The starting design is an 81-residue minibinder set against a sequence from the Bacillales preprotein translocase subunit SecA.

Starting design: SEEEEFFNSFEGSPKTQGIMYNFPGYKPKNSKRVIRKLKKKLKKQGVTAEELKEALKLFKKSVPDMPKNIINIYEEVIKSL

Target: MFAVHFYENKSIVLTQALRNIPSVDEDLKIKGRKGKVTRVEQIEENIFHVHVEFEKIVEKNLASAKDLSKKRRR

Modelled complex:
Amino acid sequence: MFAVHFYENKSIVLTQALRNIPSVDEDLKIKGRKGKVTRVEQIEENIFHVHVEFEKIVEKNLASAKDLSKKRRR
Amino acid sequence: SEEEEFFNSFEGSPKTQGIMYNFPGYKPKNSKRVIRKLKKKLKKQGVTAEELKEALKLFKKSVPDMPKNIINIYEEVIKSL
């Protein structure tokens, strides 16, 4: 029996009690978000931290238009 | 719904099915319904009351901020397993 803290960066997104620990590169979905295990750390005999990289929900670029000010148009 | 998000909070391989979850911020409006669904799910997984008690003890040790409503839900499930 293991306690597993799933992390996104520095924040816990889910904690589970599991019989088995996820492996690195395993695909999973947490709270509807698809992710992949990037790192598994054993903290104690029965406590693990599992780091997950989630699929990016787009958009960081939506204002990257240094062309935005290109005159607004034609 | 919030209940659906709780029960579908994790999808992974069959070997990594959780027997207890701490879902930060989850506050079910009808805990009796959640307790009934958890009991049914855990019975399907072959989880015993003893196994669930052990899991809760481990959670309290590793999750000091575990919400009391979640603790109460699992305590009620333990009583009925």

The binder's first strand, Ile19 to Asn22, pairs with a target strand through backbone hydrogen bonds to Thr15 and Ala17. The preceding binder loop places Phe10 against target Phe6, Leu14, Gln16, Leu28 and Ile30. The binder's third helix covers target Met1 to Ala3 and forms salt bridges to target Arg19 and Glu44. All structures and outcomes here are computed predictions, with no experimental test behind them.

## Variant 1: Positions 13, 15 and 55

Binder Ser13 hydrogen-bonds to target Glu26, Lys15 contacts target Asn20, and Ala55 rests on target Met1. What follows from mutating Ser13 to Pro, Lys15 to Gln and Ala55 to Lys?

Prediction: The variant scores far below the starting design, which is kept. No reliable bound arrangement emerges, so contacts cannot show which mutation is responsible.

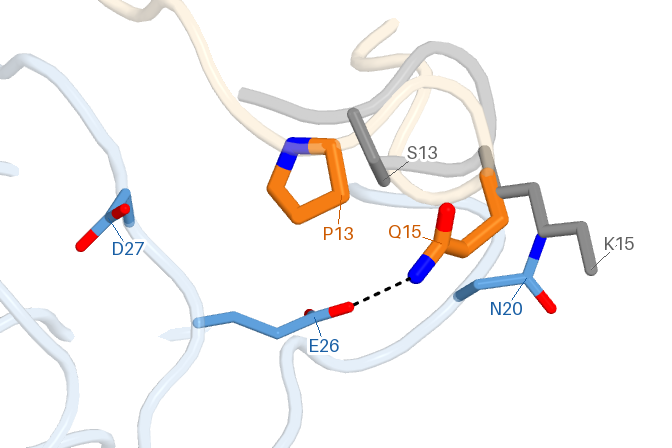
Lys15 to Gln and Ser13 to Pro, with old side chains gray, new ones orange, and target Asn20, Glu26 and Asp27 blue. These views use one predicted model apiece and draw its polar contacts as dashes; a bond that most other predictions lack is treated as absent in the text.

## Variant 2: Position 13

What does Ser13 to Pro do alone, removing the loop hydroxyl that bonds to target Glu26?

Prediction: It is predicted to strengthen binding and becomes the best design so far. Pro13 lies against target Glu26, while binder Lys15 gains a salt bridge to that residue and a hydrogen bond to target Ser23. Proline may stiffen the loop in a useful shape. The earlier loss therefore probably involves the other two mutations.

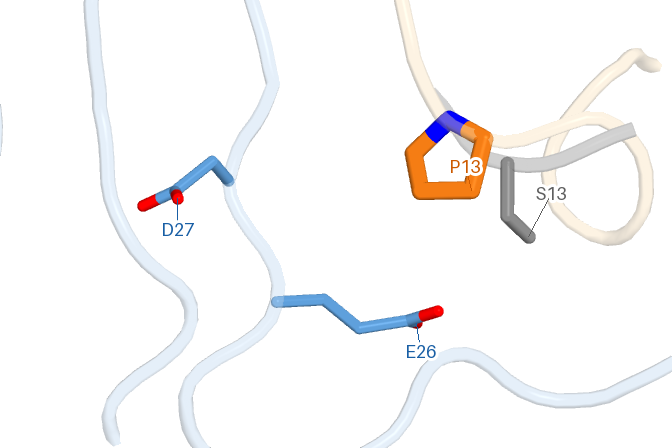
Ser13 to Pro beside target Glu26 and Asp27.

## Variant 3: Position 18

Just before the binder's strand, Gly18 now makes a backbone hydrogen bond to target Gln16. How does Gly18 to Pro fare?

Prediction: The modelled interaction gets weaker, so glycine stays. Proline touches target Gln16 but loses the hydrogen bond. Its restricted backbone, which lacks an amide hydrogen, may suit the strand's entrance poorly.

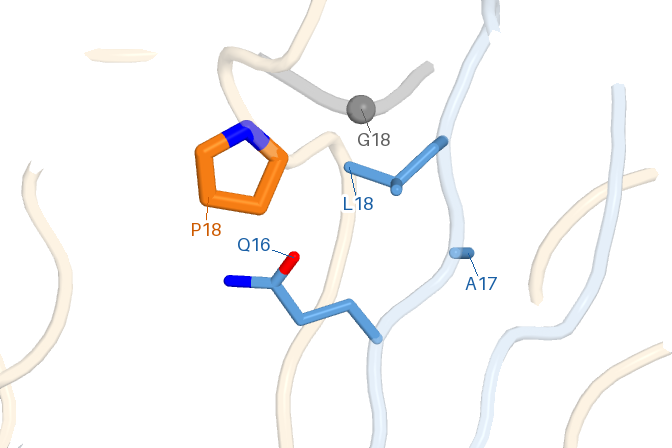
Gly18 to Pro near target Gln16, Ala17 and Leu18.

## Variant 4: Position 9

Binder loop residue Ser9 bonds backbone to backbone with target Lys31. Does Ser9 to Ala matter?

Prediction: The mutation is predicted to be tolerated, without gain, and is not kept. The backbone bond survives, suggesting that the hydroxyl contributes little.

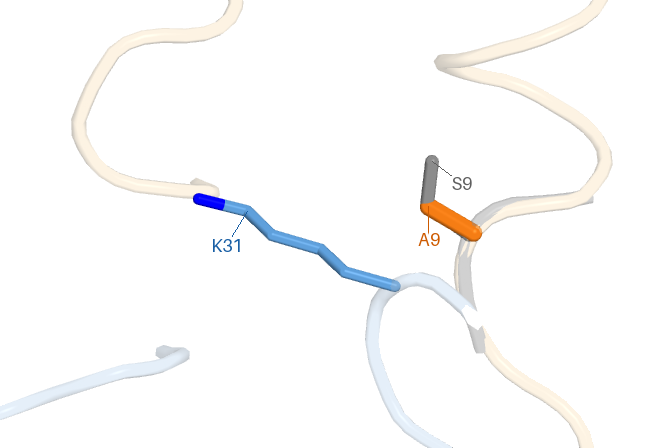
Ser9 to Ala beside target Lys31.

## Variant 5: Position 59

In the binder's third helix, Phe59 covers target Thr15, Gln16 and Ala17. What is the effect of Phe59 to Met?

Prediction: It scores about level with the best design so far, which stands. Methionine reaches the same three residues, so a flexible nonpolar chain can apparently replace the ring.

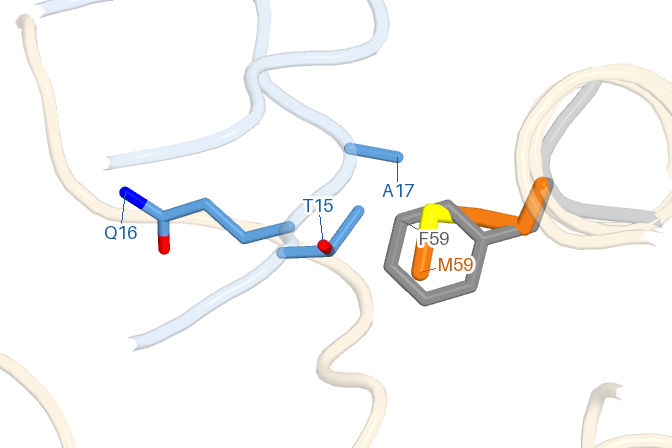
Phe59 to Met with target Thr15, Gln16 and Ala17.

## Variant 6: Position 24

Pro24, in the loop after the binder's strand, sits against target Ile12 and Val13. What happens with Pro24 to Ser?

Prediction: This variant is predicted to bind worse and is dropped. Serine makes no lasting target contact. Small and polar, it probably supplies neither the nonpolar surface nor the rigidity of proline.

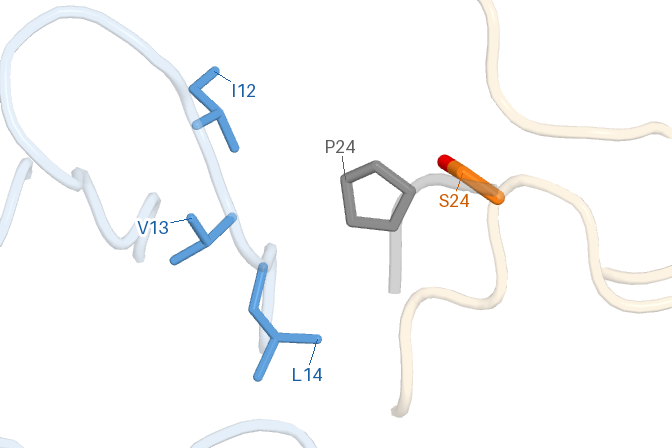
Pro24 to Ser near target Ile12, Val13 and Leu14.

## Variant 7: Position 59 again

How does Phe59 to Ile fare, putting a branched side chain where the binder's ring covers target Thr15 to Ala17?

Prediction: Modelled binding is about unchanged, and phenylalanine stays. Isoleucine touches target Ala3 and Ala17, suggesting that this site accepts several hydrophobic shapes.

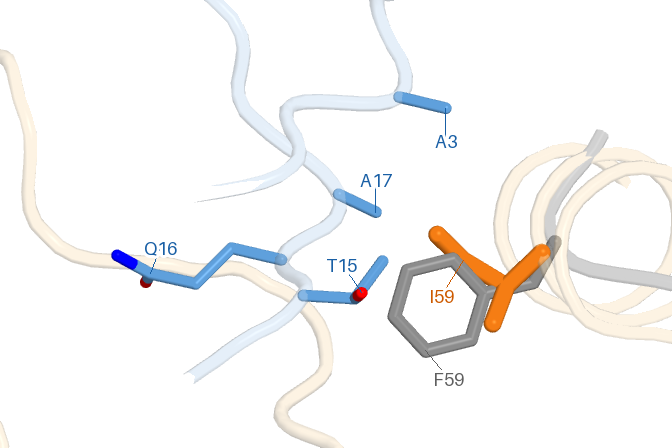
Phe59 to Ile with target Ala3, Thr15, Gln16 and Ala17.

## Variant 8: Positions 13, 24 and 46

In the binder's loops, Pro13 touches target Glu26, Pro24 meets target Ile12 and Val13, and Gly46 makes a backbone hydrogen bond to target Arg19. What comes of Pro13 to Arg, Pro24 to Ala and Gly46 to Ala?

Prediction: The combination is predicted to be damaging and is discarded. Arg13 forms a salt bridge with target Glu26 and Ala46 keeps the backbone bond, but Ala24 has no stable contact and binder Phe10 leaves target Gln16 and Leu28. Losing both prolines may loosen the loops, though no mutation is isolated.

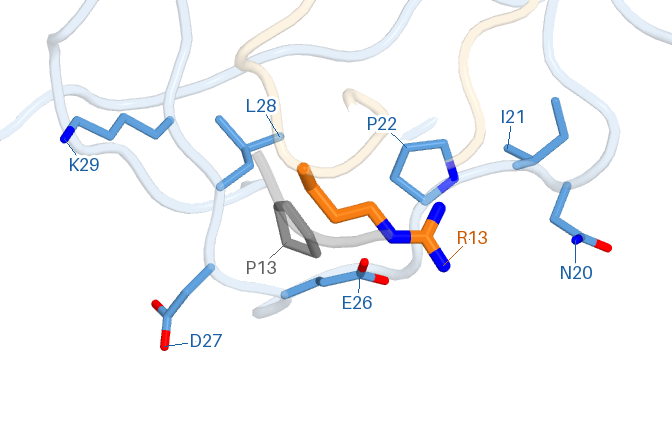
Pro13 to Arg near target Asn20 to Pro22 and Glu26 to Lys29, with the old binder laid onto the new pose.

## Variant 9: Positions 13, 20 and 24

Binder Met20 pairs with and leans on target Ala17, while Pro13 and Pro24 meet target Glu26 and the Ile12–Val13 patch, respectively. What about Pro13 to Leu, Met20 to Phe and Pro24 to Ile?

Prediction: The variant scores below the best design so far and is set aside. Phe20 preserves the strand contacts, but Leu13 only grazes target Asp27 and Ile24 retains just target Ile12. Hydrophobic bulk may be no substitute for proline's shape, although Phe20 could also contribute.

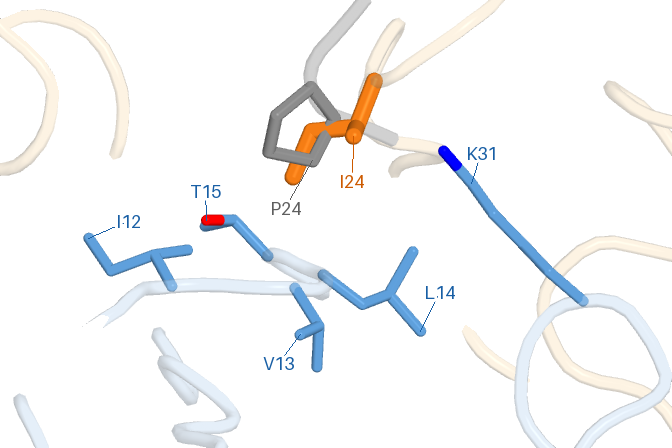
Pro24 to Ile with target Ile12 to Thr15 and Lys31.

## Variant 10: Position 15

Binder loop residue Lys15 touches target Asn20, hydrogen-bonds to target Ser23 and pairs its charge with target Glu26. What does Lys15 to Thr do?

Prediction: It is predicted to be tolerated but is not adopted. The loop rearranges, bringing Thr15 against target Phe6, Gln16, Leu28 and Ile30, while binder Phe10 leaves target Gln16 and Leu28. The gains and losses plausibly cancel.

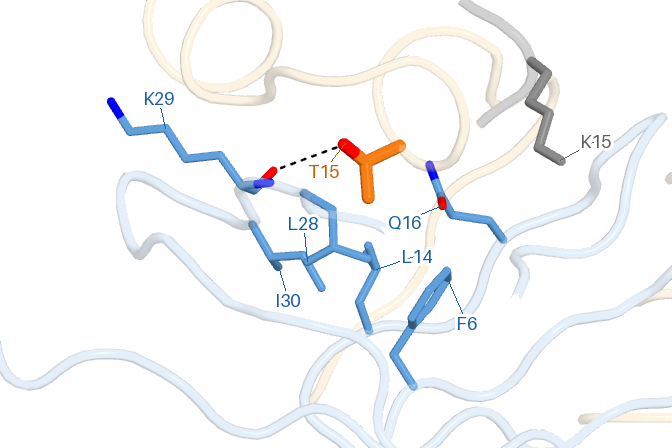
Lys15 to Thr among target Phe6, Gln16, Leu28, Lys29 and Ile30, with the old binder overlaid on the new pose.

## Variant 11: Position 11

Binder loop residue Glu11 lies along target Lys29, and their backbones share a hydrogen bond. How does Glu11 to Gln compare?

Prediction: It is predicted to weaken binding, so glutamate stays. Both contacts persist and do not explain the result. Losing a negative charge near lysine might matter, as might lost packing elsewhere on target Ile12 and Ala17.

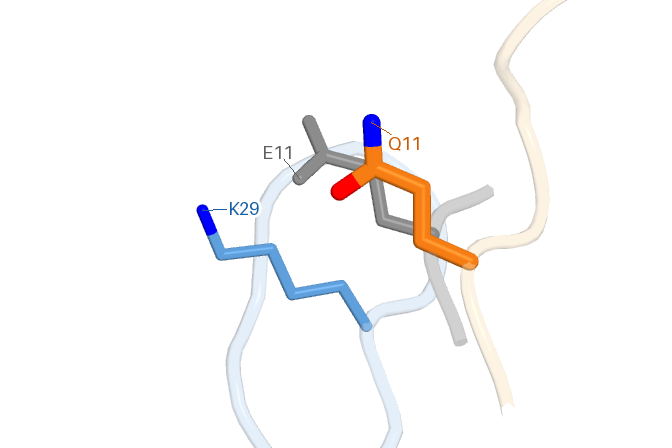
Glu11 to Gln beside target Lys29.

## Variant 12: Positions 9, 59 and 62

Binder Ser9 bonds to target Lys31, Phe59 covers target Thr15 to Ala17, and its helix neighbour Ser62 contacts target His5 and Ile47. What results from Ser9 to Ala, Phe59 to Met and Ser62 to Ala?

Prediction: The modelled interaction gets stronger, and all three mutations are carried forward. Ala9 and Met59 keep their predecessors' contacts. Ala62 retains a backbone bond to target His5, while binder Lys61 takes up contact with target Ile47. Alanine may stabilize the helix, but this mutation is not tried alone, so the gain could require the combination.

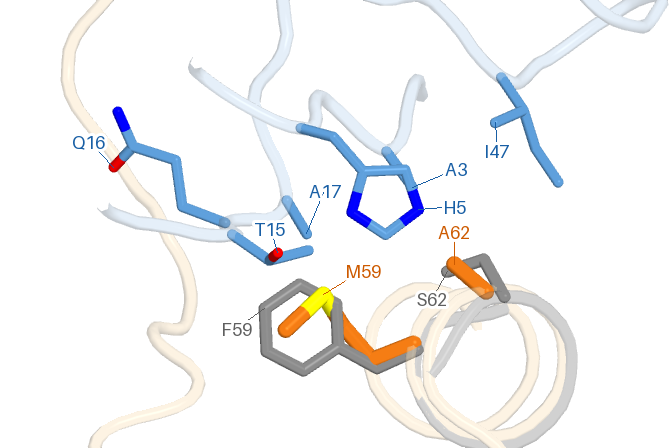
Phe59 to Met and Ser62 to Ala with target Ala3, His5, Thr15 to Ala17 and Ile47.

## Variant 13: Position 58

Leu58, in the binder's third helix, nestles against target Met1, Phe2, Ala3 and Asn46. Does Leu58 to Ile change anything?

Prediction: The two designs score about the same, and leucine stays. Isoleucine loses only target Phe2, apparently preserving enough nonpolar contact.

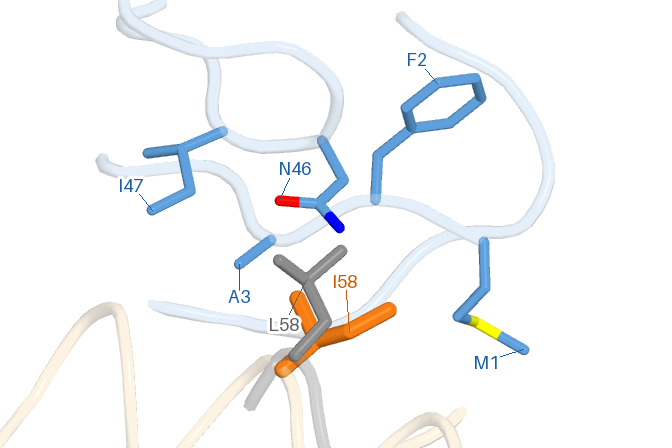
Leu58 to Ile with target Met1 to Ala3, Asn46 and Ile47.

## Variant 14: Positions 9, 10 and 11

Binder Ala9 and Glu11 bond to the backbones of target Lys31 and Lys29, flanking binder Phe10 on its largely hydrophobic patch. What follows from Ala9 to Tyr, Phe10 to Trp and Glu11 to Ala?

Prediction: The set is predicted to be tolerated and is not kept. Both backbone bonds disappear, but Tyr9 and Ala11 touch those lysines, and Trp10 covers target Leu14, Gln16 and Ile30. Added aromatic surface may offset the lost bonds.

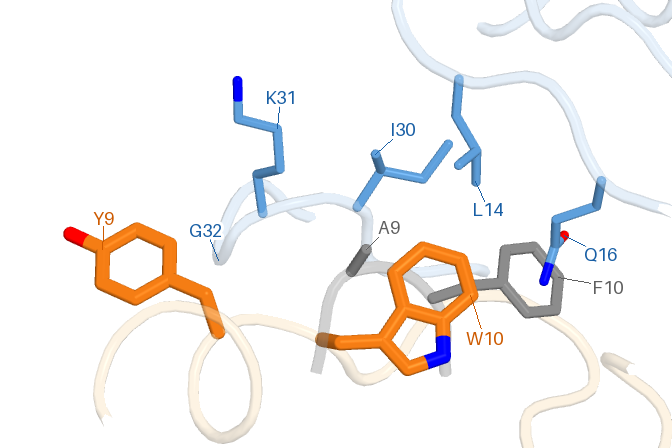
Phe10 to Trp and Ala9 to Tyr near target Leu14, Gln16, Ile30 and Lys31, with the old binder overlaid on the new pose.

## Variant 15: Positions 46, 58 and 61

Binder Gly46 bonds to target Arg19, Leu58 covers target Met1 to Ala3 and Asn46, and Lys61 forms a salt bridge with target Glu44. How do Gly46 to Glu, Leu58 to Trp and Lys61 to Arg fare?

Prediction: Modelled binding holds about steady, and the best design so far stands. Glu46 keeps the backbone bond, Arg61 keeps the salt bridge, and Trp58 shifts to target Asn46 and Ile47. Conserving positive charge and hydrophobic contact may be sufficient.

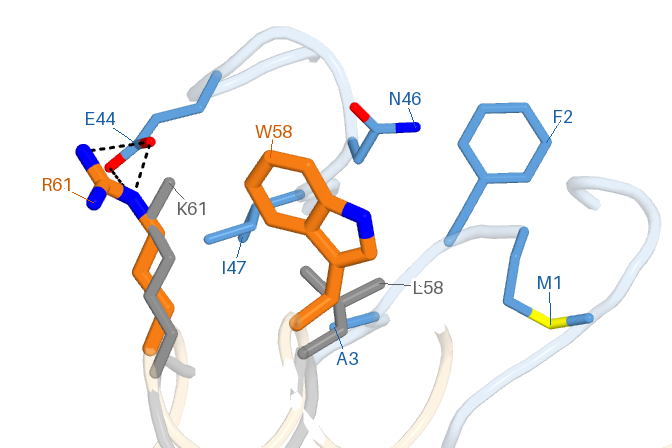
Leu58 to Trp and Lys61 to Arg with target Met1 to Ala3, Glu44, Asn46 and Ile47.

## Variant 16: Positions 20, 51 and 61

Binder Met20 pairs with target Ala17, while helix residues Glu51 and Lys61 form salt bridges with target Arg19 and Glu44. What is the effect of Met20 to Ile, Glu51 to Gln and Lys61 to Asp?

Prediction: The variant is predicted to bind worse and is dropped. Ile20 touches target Ala17 without the backbone bond, and both salt bridges vanish. Gln51 only brushes the target, and Asp61, possibly repelled by target Glu44, holds no contact. Any of these losses could contribute.

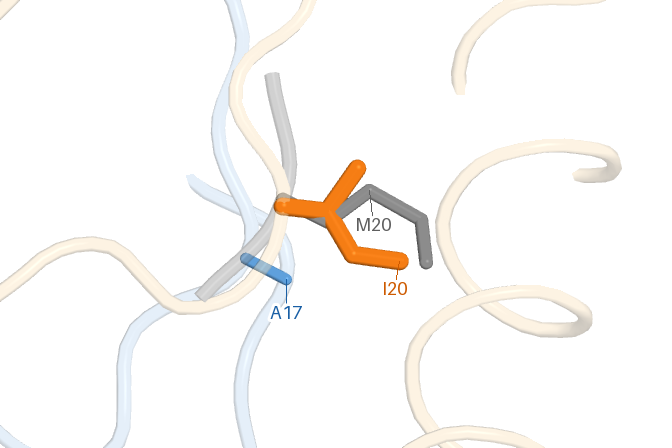
Met20 to Ile beside target Ala17.

## Variant 17: Position 63

Just past the binder's third helix, Val63 rests on target Thr15. What happens with Val63 to Gln?

Prediction: The mutation is predicted to be damaging, so valine stays. Glutamine only skims target His5 and Thr15. A compact nonpolar group probably fits against threonine better than a long polar one.

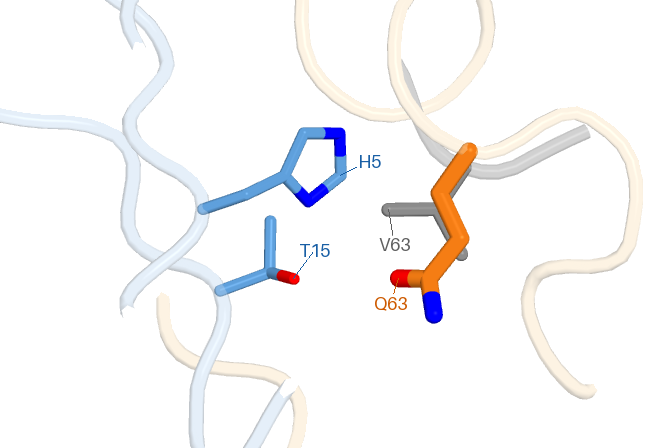
Val63 to Gln near target His5 and Thr15.

## Variant 18: Position 21

On the binder's strand, Tyr21 lies against target Gln16. What does Tyr21 to Gln do?

Prediction: It is predicted to be advantageous and is kept. Gln21 maintains the packing and adds a hydrogen bond to target Gln16. Amides both donate and accept hydrogen bonds, which likely makes the two glutamines good partners. Binder Phe10 and Thr16 also gain contact with target Leu18.

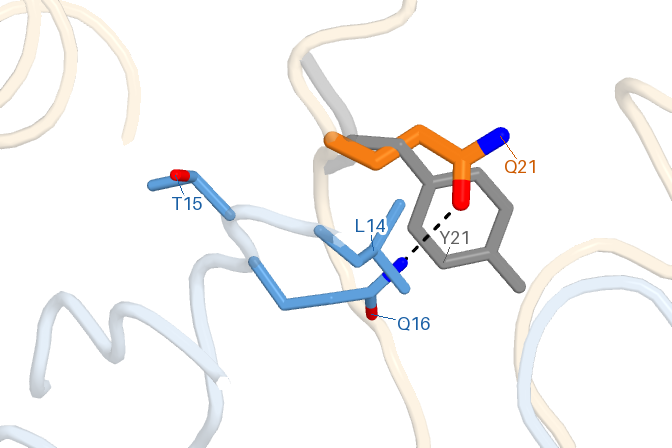
Tyr21 to Gln with target Leu14, Thr15 and Gln16.

## What the target wants

The overall best design is variant 18, which scores far above the start. It carries Ser9 to Ala, Ser13 to Pro, Tyr21 to Gln, Phe59 to Met and Ser62 to Ala, and its interface is modelled with confidence.

Final design: SEEEEFFNAFEGPPKTQGIMQNFPGYKPKNSKRVIRKLKKKLKKQGVTAEELKEALKLMKKAVPDMPKNIINIYEEVIKSL

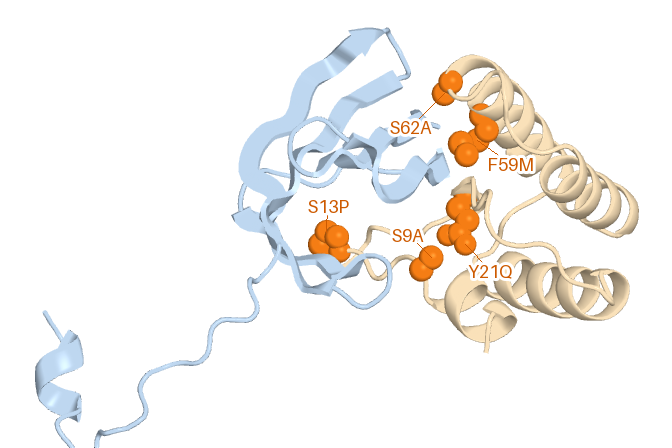
The final complex, with the target pale blue, the binder pale orange and side chains that differ from the start as orange spheres.

The predictions favor a binder strand paired with target Thr15 to Ala17, with glutamine at binder position 21 to hydrogen-bond to target Gln16. Around it they favor nonpolar binder side chains: an aromatic at 10, valine at 63, and hydrophobic residues at 58 and 59, where several shapes serve. Alanine at 62 is favored in company with Ala9 and Met59. The binder's loops do best with proline at 13 and 24 and glycine at 18, and the favored design keeps an acid at 51 and a base at 61, facing target Arg19 and Glu44.

The predictions argue against proline at binder position 18, serine at 24, and glutamine at 11 or 63. On the less direct evidence of combined mutations, they also discourage replacing both loop prolines, removing both helix salt bridges, and pairing Gln15 with Lys55 in the binder.